An exposed lysine, just past a pair of adjacent phenylalanines, marked the site on rare lipoprotein A from Pseudomonadota that this antibody Fv was modelled against. Nothing was tested experimentally: all structures and effects on binding were predictions.

Target sequence: MGLPVSGLASTYSDFFINKMTASGDIYTHAGFTAALLPRERWREVPLGTKLKLTYQGRSVIVKVNDRGAGDGSMARVLDLSRAAYASLTGIPLSAITDKTAGIINLQSIVIVPPNSALGPVSK

Starting design: VH: QVQLVQSGAEVKKPGASVKVSCKASGYTFTDYQMNWMRQAPGQGLEWMGWIIIREDYYKYADKFQGRVTFTLDTSISTAYMELSRLRSDDTAVYYCAREDNDLKALDYWGQGTLVTVSS VL: DVVMTQSPLSLPVTLGQPASISCRSSQSLVTNNGSMLLHWYLQKPGQSPQLLIYKASNRFSGVPDRFSGSGSGTDFTLKISRVEAEDVGVYYCMQDGPSLYTFGQGTKLEIK

The two are predicted to dock like this:
């Protein structure tokens, strides 16, 4: 009841480094976090919720600590921290730039228990 | 040399819309953010919003939500601000300014565009 | 919203004397690395604003060293050690810590 099961995701730009998220966290590229965009008509998932995201056989666990500005044209559901995006795409974090980052279509978005460890999920 | 050149002054009637352009030169347009401000006659600066140009991703100040639209033409390094349903208290000089990711500040400003709303 | 409060709003100064302008934010502007997202701009008569000081204390390129900025958390100060005629105008502080940016009301500096 509150989350799409798949959807489009982007990643945070350098603009957001050291800016405050909706939860009061300071954004860094190195964290495993996401913004859940408010364009969905379902009830918002609370800040602090952990999600397991899957893209092309890779999975990562992130904490929802932000809300996006909204973008009705793309129907995006998440903005991922740079580290979460790196983990899902297999691109090294240091190699991702604002120029090279693209939108990915997540194959799975699942709420996981609050005690789940953040970061890449081992095979 | 970094330069932001805005479109010329406009006179509008209440209820109309205005679209102000801001053409950038001297740097890579998509590497920076753009901010829009306005200043009513004899008043202070008022922030209207920002746009992350590479992402076409934006934030409007609450006061302007629903009336302002930021758009881009990256092929000519130009940002646009459109304000709709104009009222007399929208009379102001409108500015664009570049935001630098390292400074986190508005380092270069356009010359300003006077928009006069009169019946 | 973060409220930025400047004082004084009007600042008549004798040429060659020091000037000081205060800016207070309603919340801390400190980032993780200790820098502060507070900036100072000068708008000279008939001109666009120009950046003077970024991150509380750093002079922008081309700004004379008679301008200095300082501050901590919520209280910020711009100082001019010796006011010159070209310093006339309105000084604004601005914060861009959260995603909603705000300006102070402005301080009009003029030579008396």
């Amino acid at each position: 009841m509150g989350l799409p099961v798949s959807g489009l995701a982007s990643t945070y730009s350098d603009f957001f480094i050291n800016k405050m998220t909706a939860s009061g966290d300071i954004y860094t590229h190195a964290g495993f976090t996401a913004a859940l965009l408010p364009r969905e008509r379902w009830r918002e998932v609370p800040l602090g919720t952990k999600l397991k995201l899957t893209y092309q056989g890779r999975s990562v666990i992130v904490k929802v600590n932000d809300r996006g500005a909204g973008d009705g044209s793309m129907a995006r559901v998440l903005d991922l921290s740079r580290a979460a995006y790196a983990s899902l795409t297999g691109i090294p974090l240091s190699a991702i730039t604002d120029k090279t980052a693209g939108i990915i279509n997540l194959q799975s978005i699942v709420i996981v228990p609050p005690n789940s460890a953040l970061g890449p999920v081992s095979k | 040399q970094v330069q932001l050149v805005q479109s010329g002054a406009e006179v509008k009637k209440p209820g109309a819309s205005v679209k102000v352009s801001c053409k950038a030169s001297g740097y890579t347009f998509t590497d920076y953010q753009m901010n829009w401000m306005r200043q009513a006659p004899g008043q202070g600066l008022e922030w209207m919003g920002w746009i992350i140009i590479r992402e076409d991703y934006y934030k409007y100040a609450d006061k302007f939500q629903g009336r302002v639209t930021f758009t881009l033409d990256t092929s000519i390094s130009t940002a646009y601000m459109e304000l709709s349903r104009l009222r007399s208290d929208d009379t102001a000089v409108y500015y664009c300014a570049r935001e630098d990711n390292d400074l986190k500040a508005l380092d270069y400003w356009g010359q300003g565009t006077l928009v006069t709303v009169s019946s | 919203d973060v409220v930025m409060t400047q004082s004084p709003l009007s600042l008549p100064v004798t040429l060659g004397q020091p000037a000081s302008i205060s800016c207070r934010s309603s919340q801390s502007l400190v980032t993780n690395n200790g820098s502060m997202l507070l900036h100072w701009y000068l708008q000279k008569p008939g001109q666009s604003p120009q950046l003077l000081i970024y991150k509380a204390s750093n002079r922008f390129s081309g700004v004379p060293d008679r301008f200095s900025g300082s501050g901590s958390g919520t209280d910020f100060t711009l100082k001019i050690s010796r006011v010159e005629a070209e310093d006339v105008g309105v000084y604004y502080c601005m914060q861009d810590g959260p995603s909603l940016y705000t300006f102070g009301q402005g301080t009009k500096l003029e030579i008396k």

Numbering is sequential along each chain, with binder residues labelled VH or VL. At the start, that lysine, target K19, met VH E99, VL D96 and VL Y101, while target F15 and F16 lay against VH W50 and VH I52.

## Mutant 1: VH E99L

VH E99L greatly reduced predicted binding. The CDR-H3 glutamate had formed a salt bridge with target K19 and rested against target F15; with leucine, the complex could not be modelled reliably. The lysine probably needed a charged partner here.

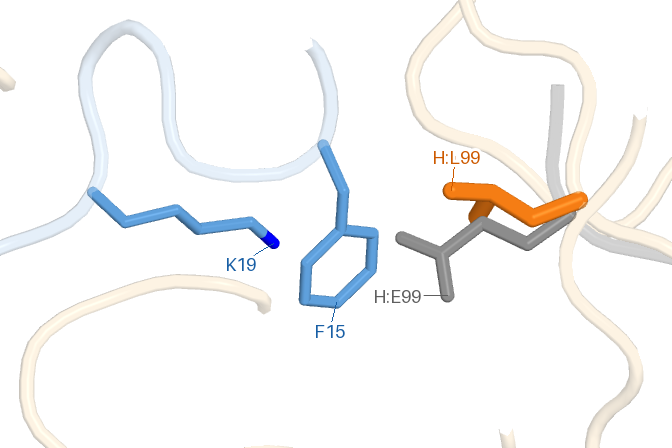
VH E99L overlaid on the earlier pose near target F15 and K19, with the old side chain gray, the new one orange and target residues blue. In every panel, a dashed line is a polar contact in that particular model; the description keeps to bonds found in a majority of the models.

## Mutant 2: VL G97F

The predicted effect of VL G97F was positive, and it was carried forward. In CDR-L3, glycine had only grazed target K19 and M20. Phenylalanine lay against target N18, K19, M20 and I26, with a main-chain hydrogen bond to M20. Its ring apparently covered a partly nonpolar surface that glycine left open. VH N101 also gained contact with target D14 and F15.

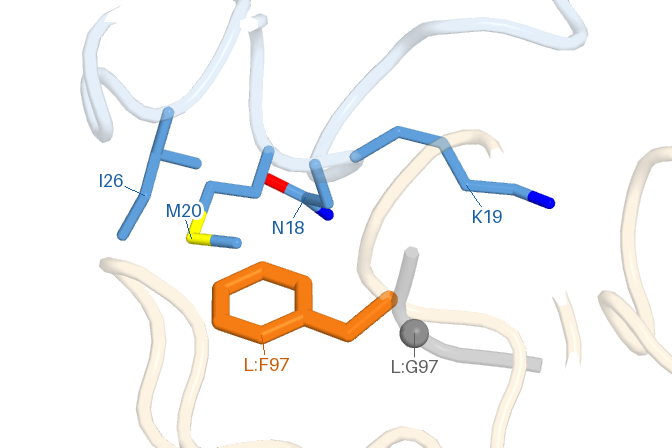
VL G97F with target N18, K19, M20 and I26.

## Mutant 3: VL V30L and VL N33D

Together, VL V30L and VL N33D improved predicted binding, and both CDR-L1 substitutions were kept. The aspartate hydrogen-bonded to target N18, which asparagine had scarcely reached, while the leucine, like valine, only brushed target I26. Some VH contacts with target D14 were lost. The new hydrogen bond was a plausible explanation, but neither substitution was tested alone.

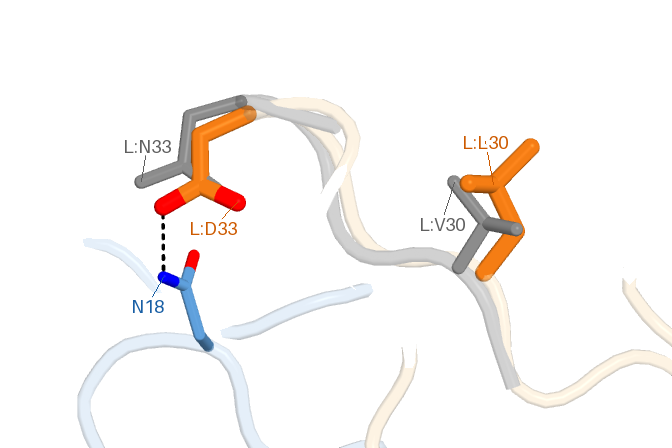
VL N33D and VL V30L with target N18.

## Mutant 4: VH R54Y and VL D33E

Combining VH R54Y with VL D33E had a large negative predicted effect relative to the best design so far. The CDR-H2 arginine had lain against target D98 and K99, whereas tyrosine found no stable contact. The glutamate preserved the hydrogen bond to target N18. The binder shifted, separating VH W50 from target F16 and VH Y57 from target R76; either substitution could have contributed.

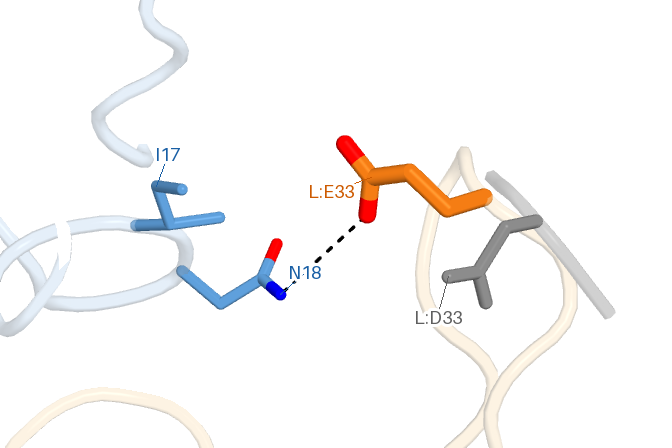
VL D33E near target I17 and N18, with the earlier binder overlaid on the new pose.

## Mutant 5: VH W50I and VH K104A

With VH W50I and VH K104A, predicted binding was sharply reduced, and no reliable arrangement emerged. The CDR-H2 tryptophan had contacted target F15, F16 and A69, and the CDR-H3 lysine had hydrogen-bonded to the backbone of target F15 and I17. Isoleucine offers less surface and alanine has no side-chain donor, but their effects could not be separated.

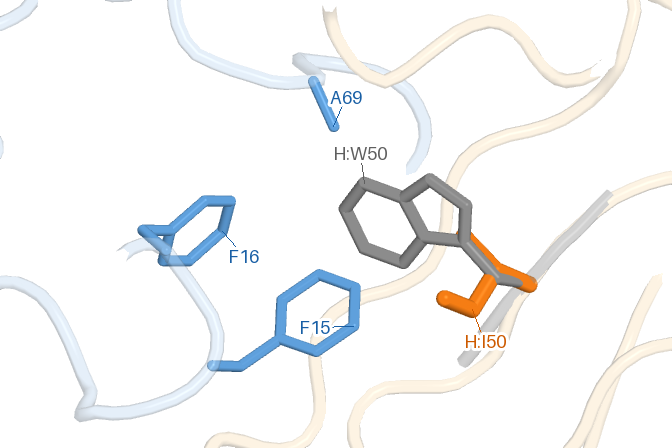
VH W50I overlaid on the earlier pose, with target F15, F16 and A69.

## Mutant 6: VL D33Y and VL F97L

The pair VL D33Y and VL F97L greatly reduced predicted binding. The binder moved: VL Y33 met target F16, R76 and D79 instead of N18, and VL L97 touched target F15 instead of K19, M20 and I26. The new contacts apparently did not compensate for those given up, though neither substitution could be singled out.

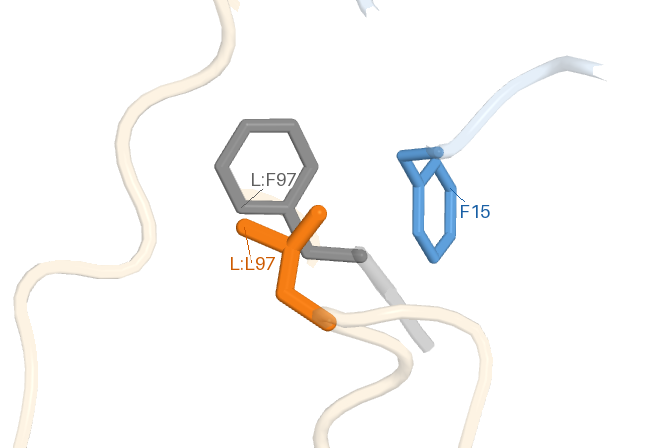
VL F97L near target F15, with the earlier binder overlaid on the new pose.

## Mutant 7: VH N101V and VL N32V

For VH N101V with VL N32V, the predicted effect was negative. Both valines kept the asparagines' contacts, the VH one with target F15, adding D14, and the VL one with target I26. Elsewhere, VH Y57 lost target R76 and VL P98 lost target M20, although VH Y58 gained a backbone hydrogen bond. The local contacts did not explain the decline.

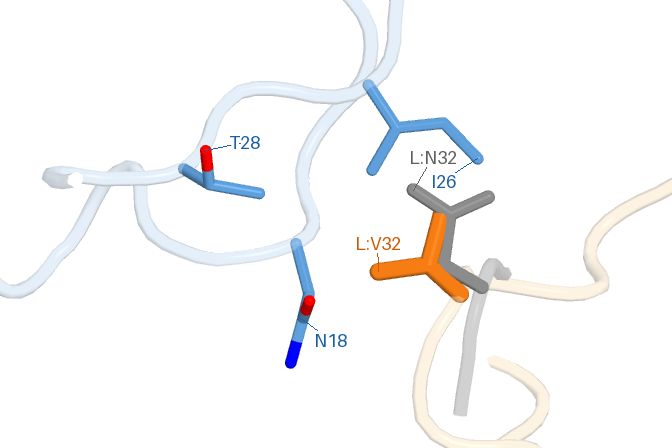
VL N32V with target N18, I26 and T28.

## Mutant 8: VH E55H

VH E55H improved predicted binding and joined the best design so far. Both glutamate and histidine made only marginal contact with target D98. Further along CDR-H2, VH Y57 and VH Y58 gained contacts with target D71 and G70, respectively, while some contacts with target F15, F16 and A69 disappeared. Removing a negative charge near an aspartate may have helped, but the direct contacts did not establish a cause.

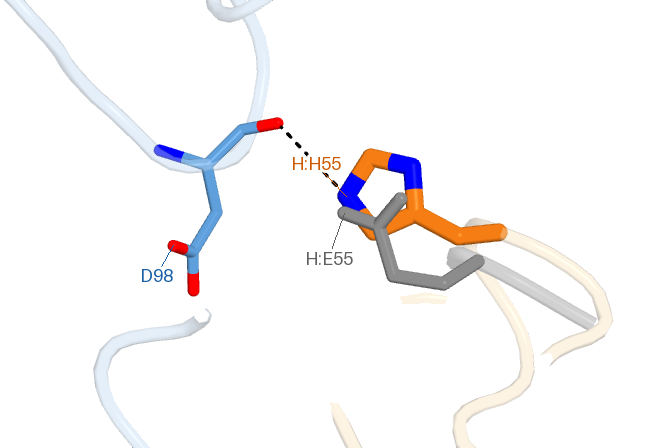
VH E55H with target D98.

## Mutant 9: VH R54Y

On its own, VH R54Y reduced predicted binding. Tyrosine stayed against target D98 and K99, hydrogen-bonded to the latter's backbone and removed a positive charge close to that lysine, so the contacts gave no evident reason for the loss. Arginine's charge may have suited target D98. The penalty was smaller than in mutant 4, although the backgrounds differed.

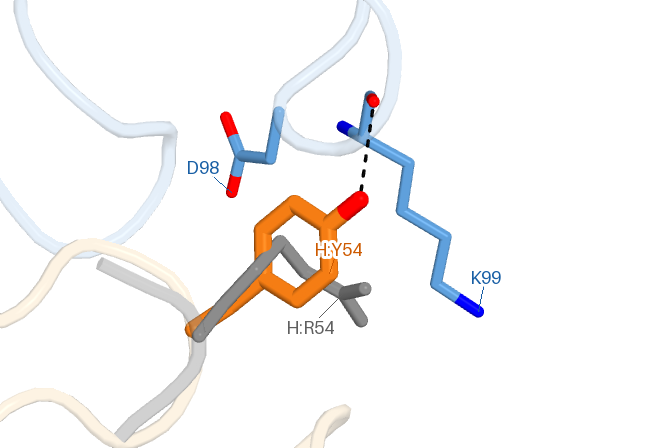
VH R54Y with target D98 and K99.

## Mutant 10: VH Y58L

VH Y58L had a negative predicted effect. Leucine retained the packing and main-chain hydrogen bond with target G70, but lost tyrosine's contact with target D71, including a hydrogen bond to its backbone. Reaching that part of the target loop probably depended on the longer, hydroxyl-bearing side chain.

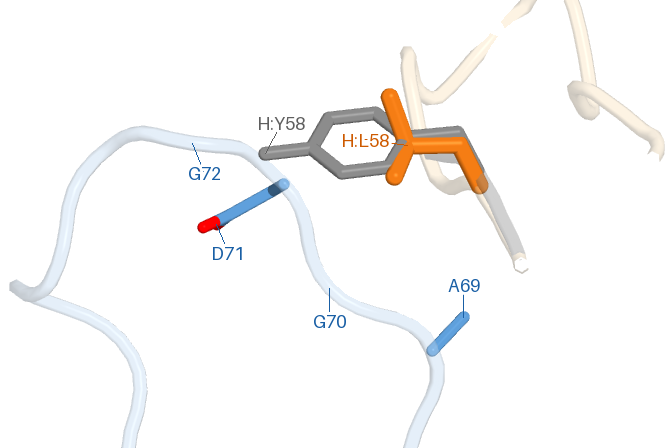
VH Y58L with target A69, G70, D71 and G72.

## Mutant 11: VH D31M and VL D33Y

When VH D31M was paired with VL D33Y, predicted binding was much reduced, and the binder could not be placed with confidence. VH D31, in CDR-H1, had only skirted target F15 and K99, whereas VL D33 had hydrogen-bonded to target N18. Mutant 6 also carried VL D33Y, suggesting that a bulky ring suited this polar contact poorly, but neither mutant isolated it.

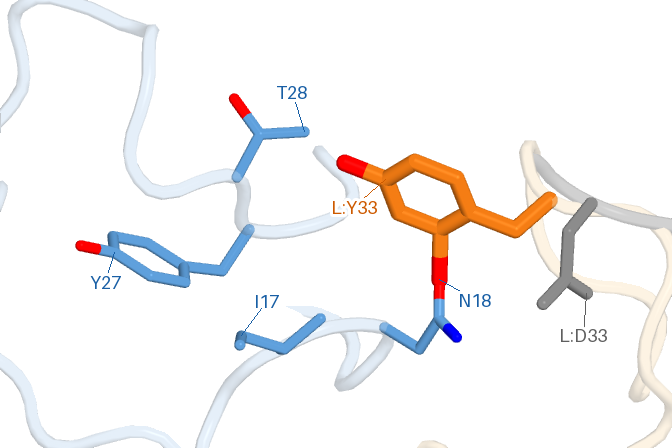
VL D33Y with target I17, N18, Y27 and T28.

## Mutant 12: VL F97V

The predicted effect of VL F97V was strongly negative. Phenylalanine had spanned target N18, K19, M20 and I26, while valine yielded no dependable complex. Lost surface was probably only part of the reason, since glycine had supported a modelled interface; branching next to the backbone may also have interfered.

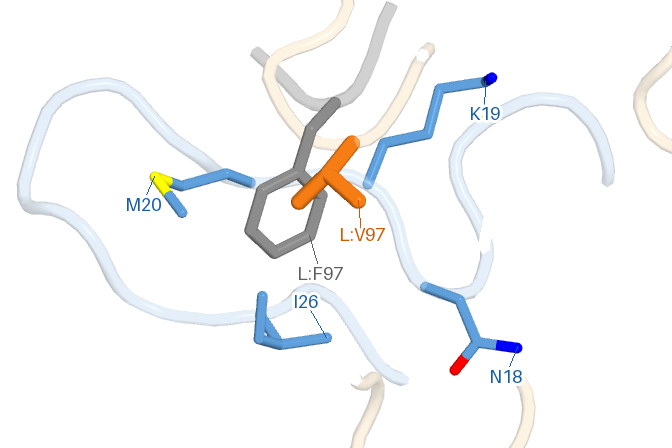
VL F97V with target N18, K19, M20 and I26.

## Mutant 13: VL F97W

VL F97W reduced predicted binding by a wide margin. Tryptophan kept the main-chain hydrogen bond to target M20 and still touched target N18, M20 and I26, but no longer K19. The larger ring may have fitted less closely, although this modest change in contacts hardly accounted for so large a decline.

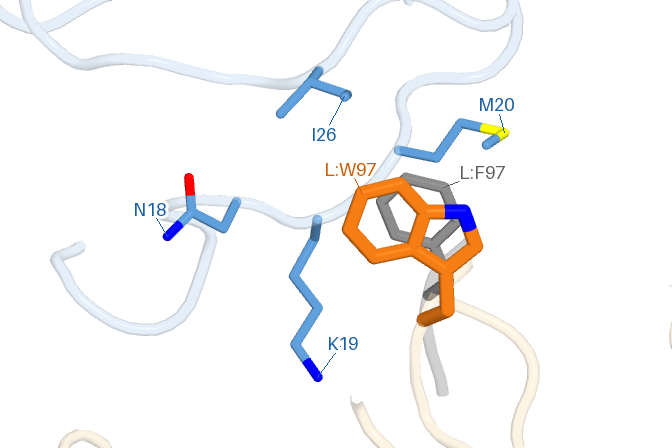
VL F97W with target N18, K19, M20 and I26.

## Mutant 14: VL F97I

With VL F97I, predicted binding was greatly reduced. Isoleucine held the packing and backbone hydrogen bond at target M20 but lost target N18, K19 and I26. Taken with the other variants here, this suggested that phenylalanine's size and flat shape mattered more than hydrophobicity alone.

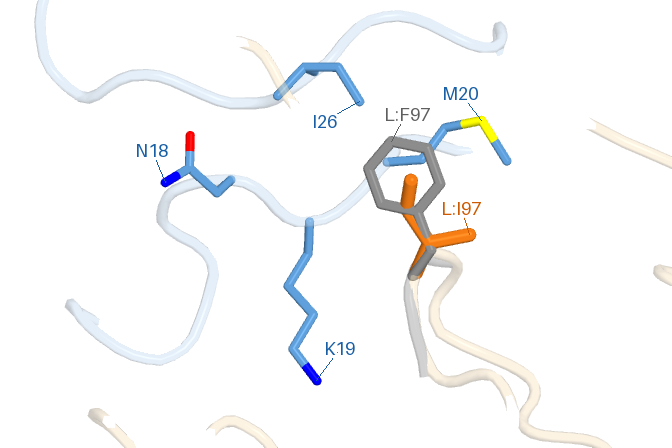
VL F97I with target N18, K19, M20 and I26.

## Mutant 15: VH K104W

VH K104W had a large negative predicted effect. Lysine had donated hydrogen bonds to the backbone of target F15 and I17, and tryptophan left the binder's position uncertain. A slender, flexible side chain ending in an amine probably reached those carbonyls as neither a rigid indole nor the alanine of mutant 5 could.

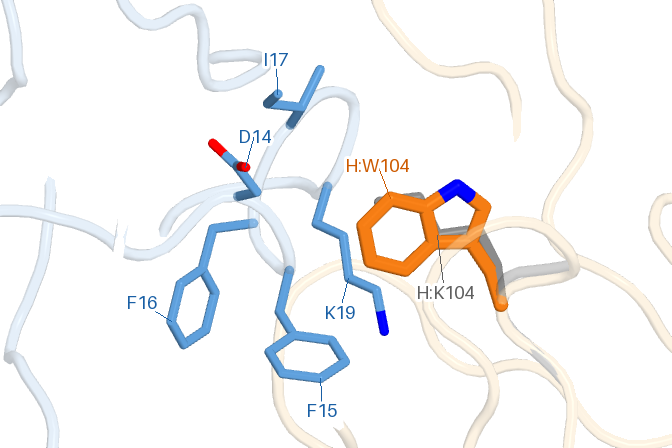
VH K104W overlaid on the earlier pose, with target D14, F15, F16, I17 and K19.

## Overall ranking and target preferences

Mutant 8 ranked highest, with predicted binding greatly improved over the start. It carried VH E55H, VL V30L, VL N33D and VL G97F, and its interface was modelled with confidence.

Final design: VH: QVQLVQSGAEVKKPGASVKVSCKASGYTFTDYQMNWMRQAPGQGLEWMGWIIIRHDYYKYADKFQGRVTFTLDTSISTAYMELSRLRSDDTAVYYCAREDNDLKALDYWGQGTLVTVSS VL: DVVMTQSPLSLPVTLGQPASISCRSSQSLLTNDGSMLLHWYLQKPGQSPQLLIYKASNRFSGVPDRFSGSGSGTDFTLKISRVEAEDVGVYYCMQDFPSLYTFGQGTKLEIK

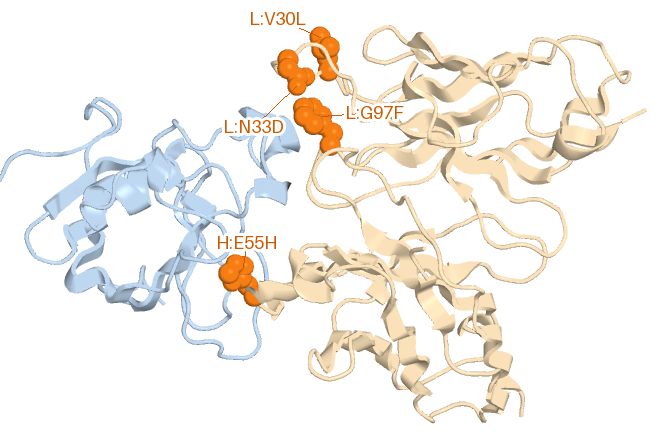
The whole final complex, with the target pale blue, the binder pale orange and side chains that differ from the start as orange spheres.

The predictions favored a binder that met the target stretch from F15 to M20 with both polar partners and well-fitted rings. Target K19 was best served by an acid at VH 99, accompanied by VL D96 and VL Y101, and the neighboring target backbone by lysine at VH 104. At VL 97, phenylalanine covered target N18, K19, M20 and I26 and outranked every alternative tried. Tryptophan at VH 50, against target F16, and aspartate at VL 33, against target N18, also appeared suitable, although that evidence came from paired substitutions.

In CDR-H2, the predictions preferred tyrosine at VH 58 for target G70 and D71, arginine at VH 54 for target D98 and K99, and histidine over glutamate at VH 55. They disfavored hydrophobic replacements for the charges at VH 99 and VH 104, aliphatic or oversized side chains at VL 97, and valines at VH 101 and VL 32 together.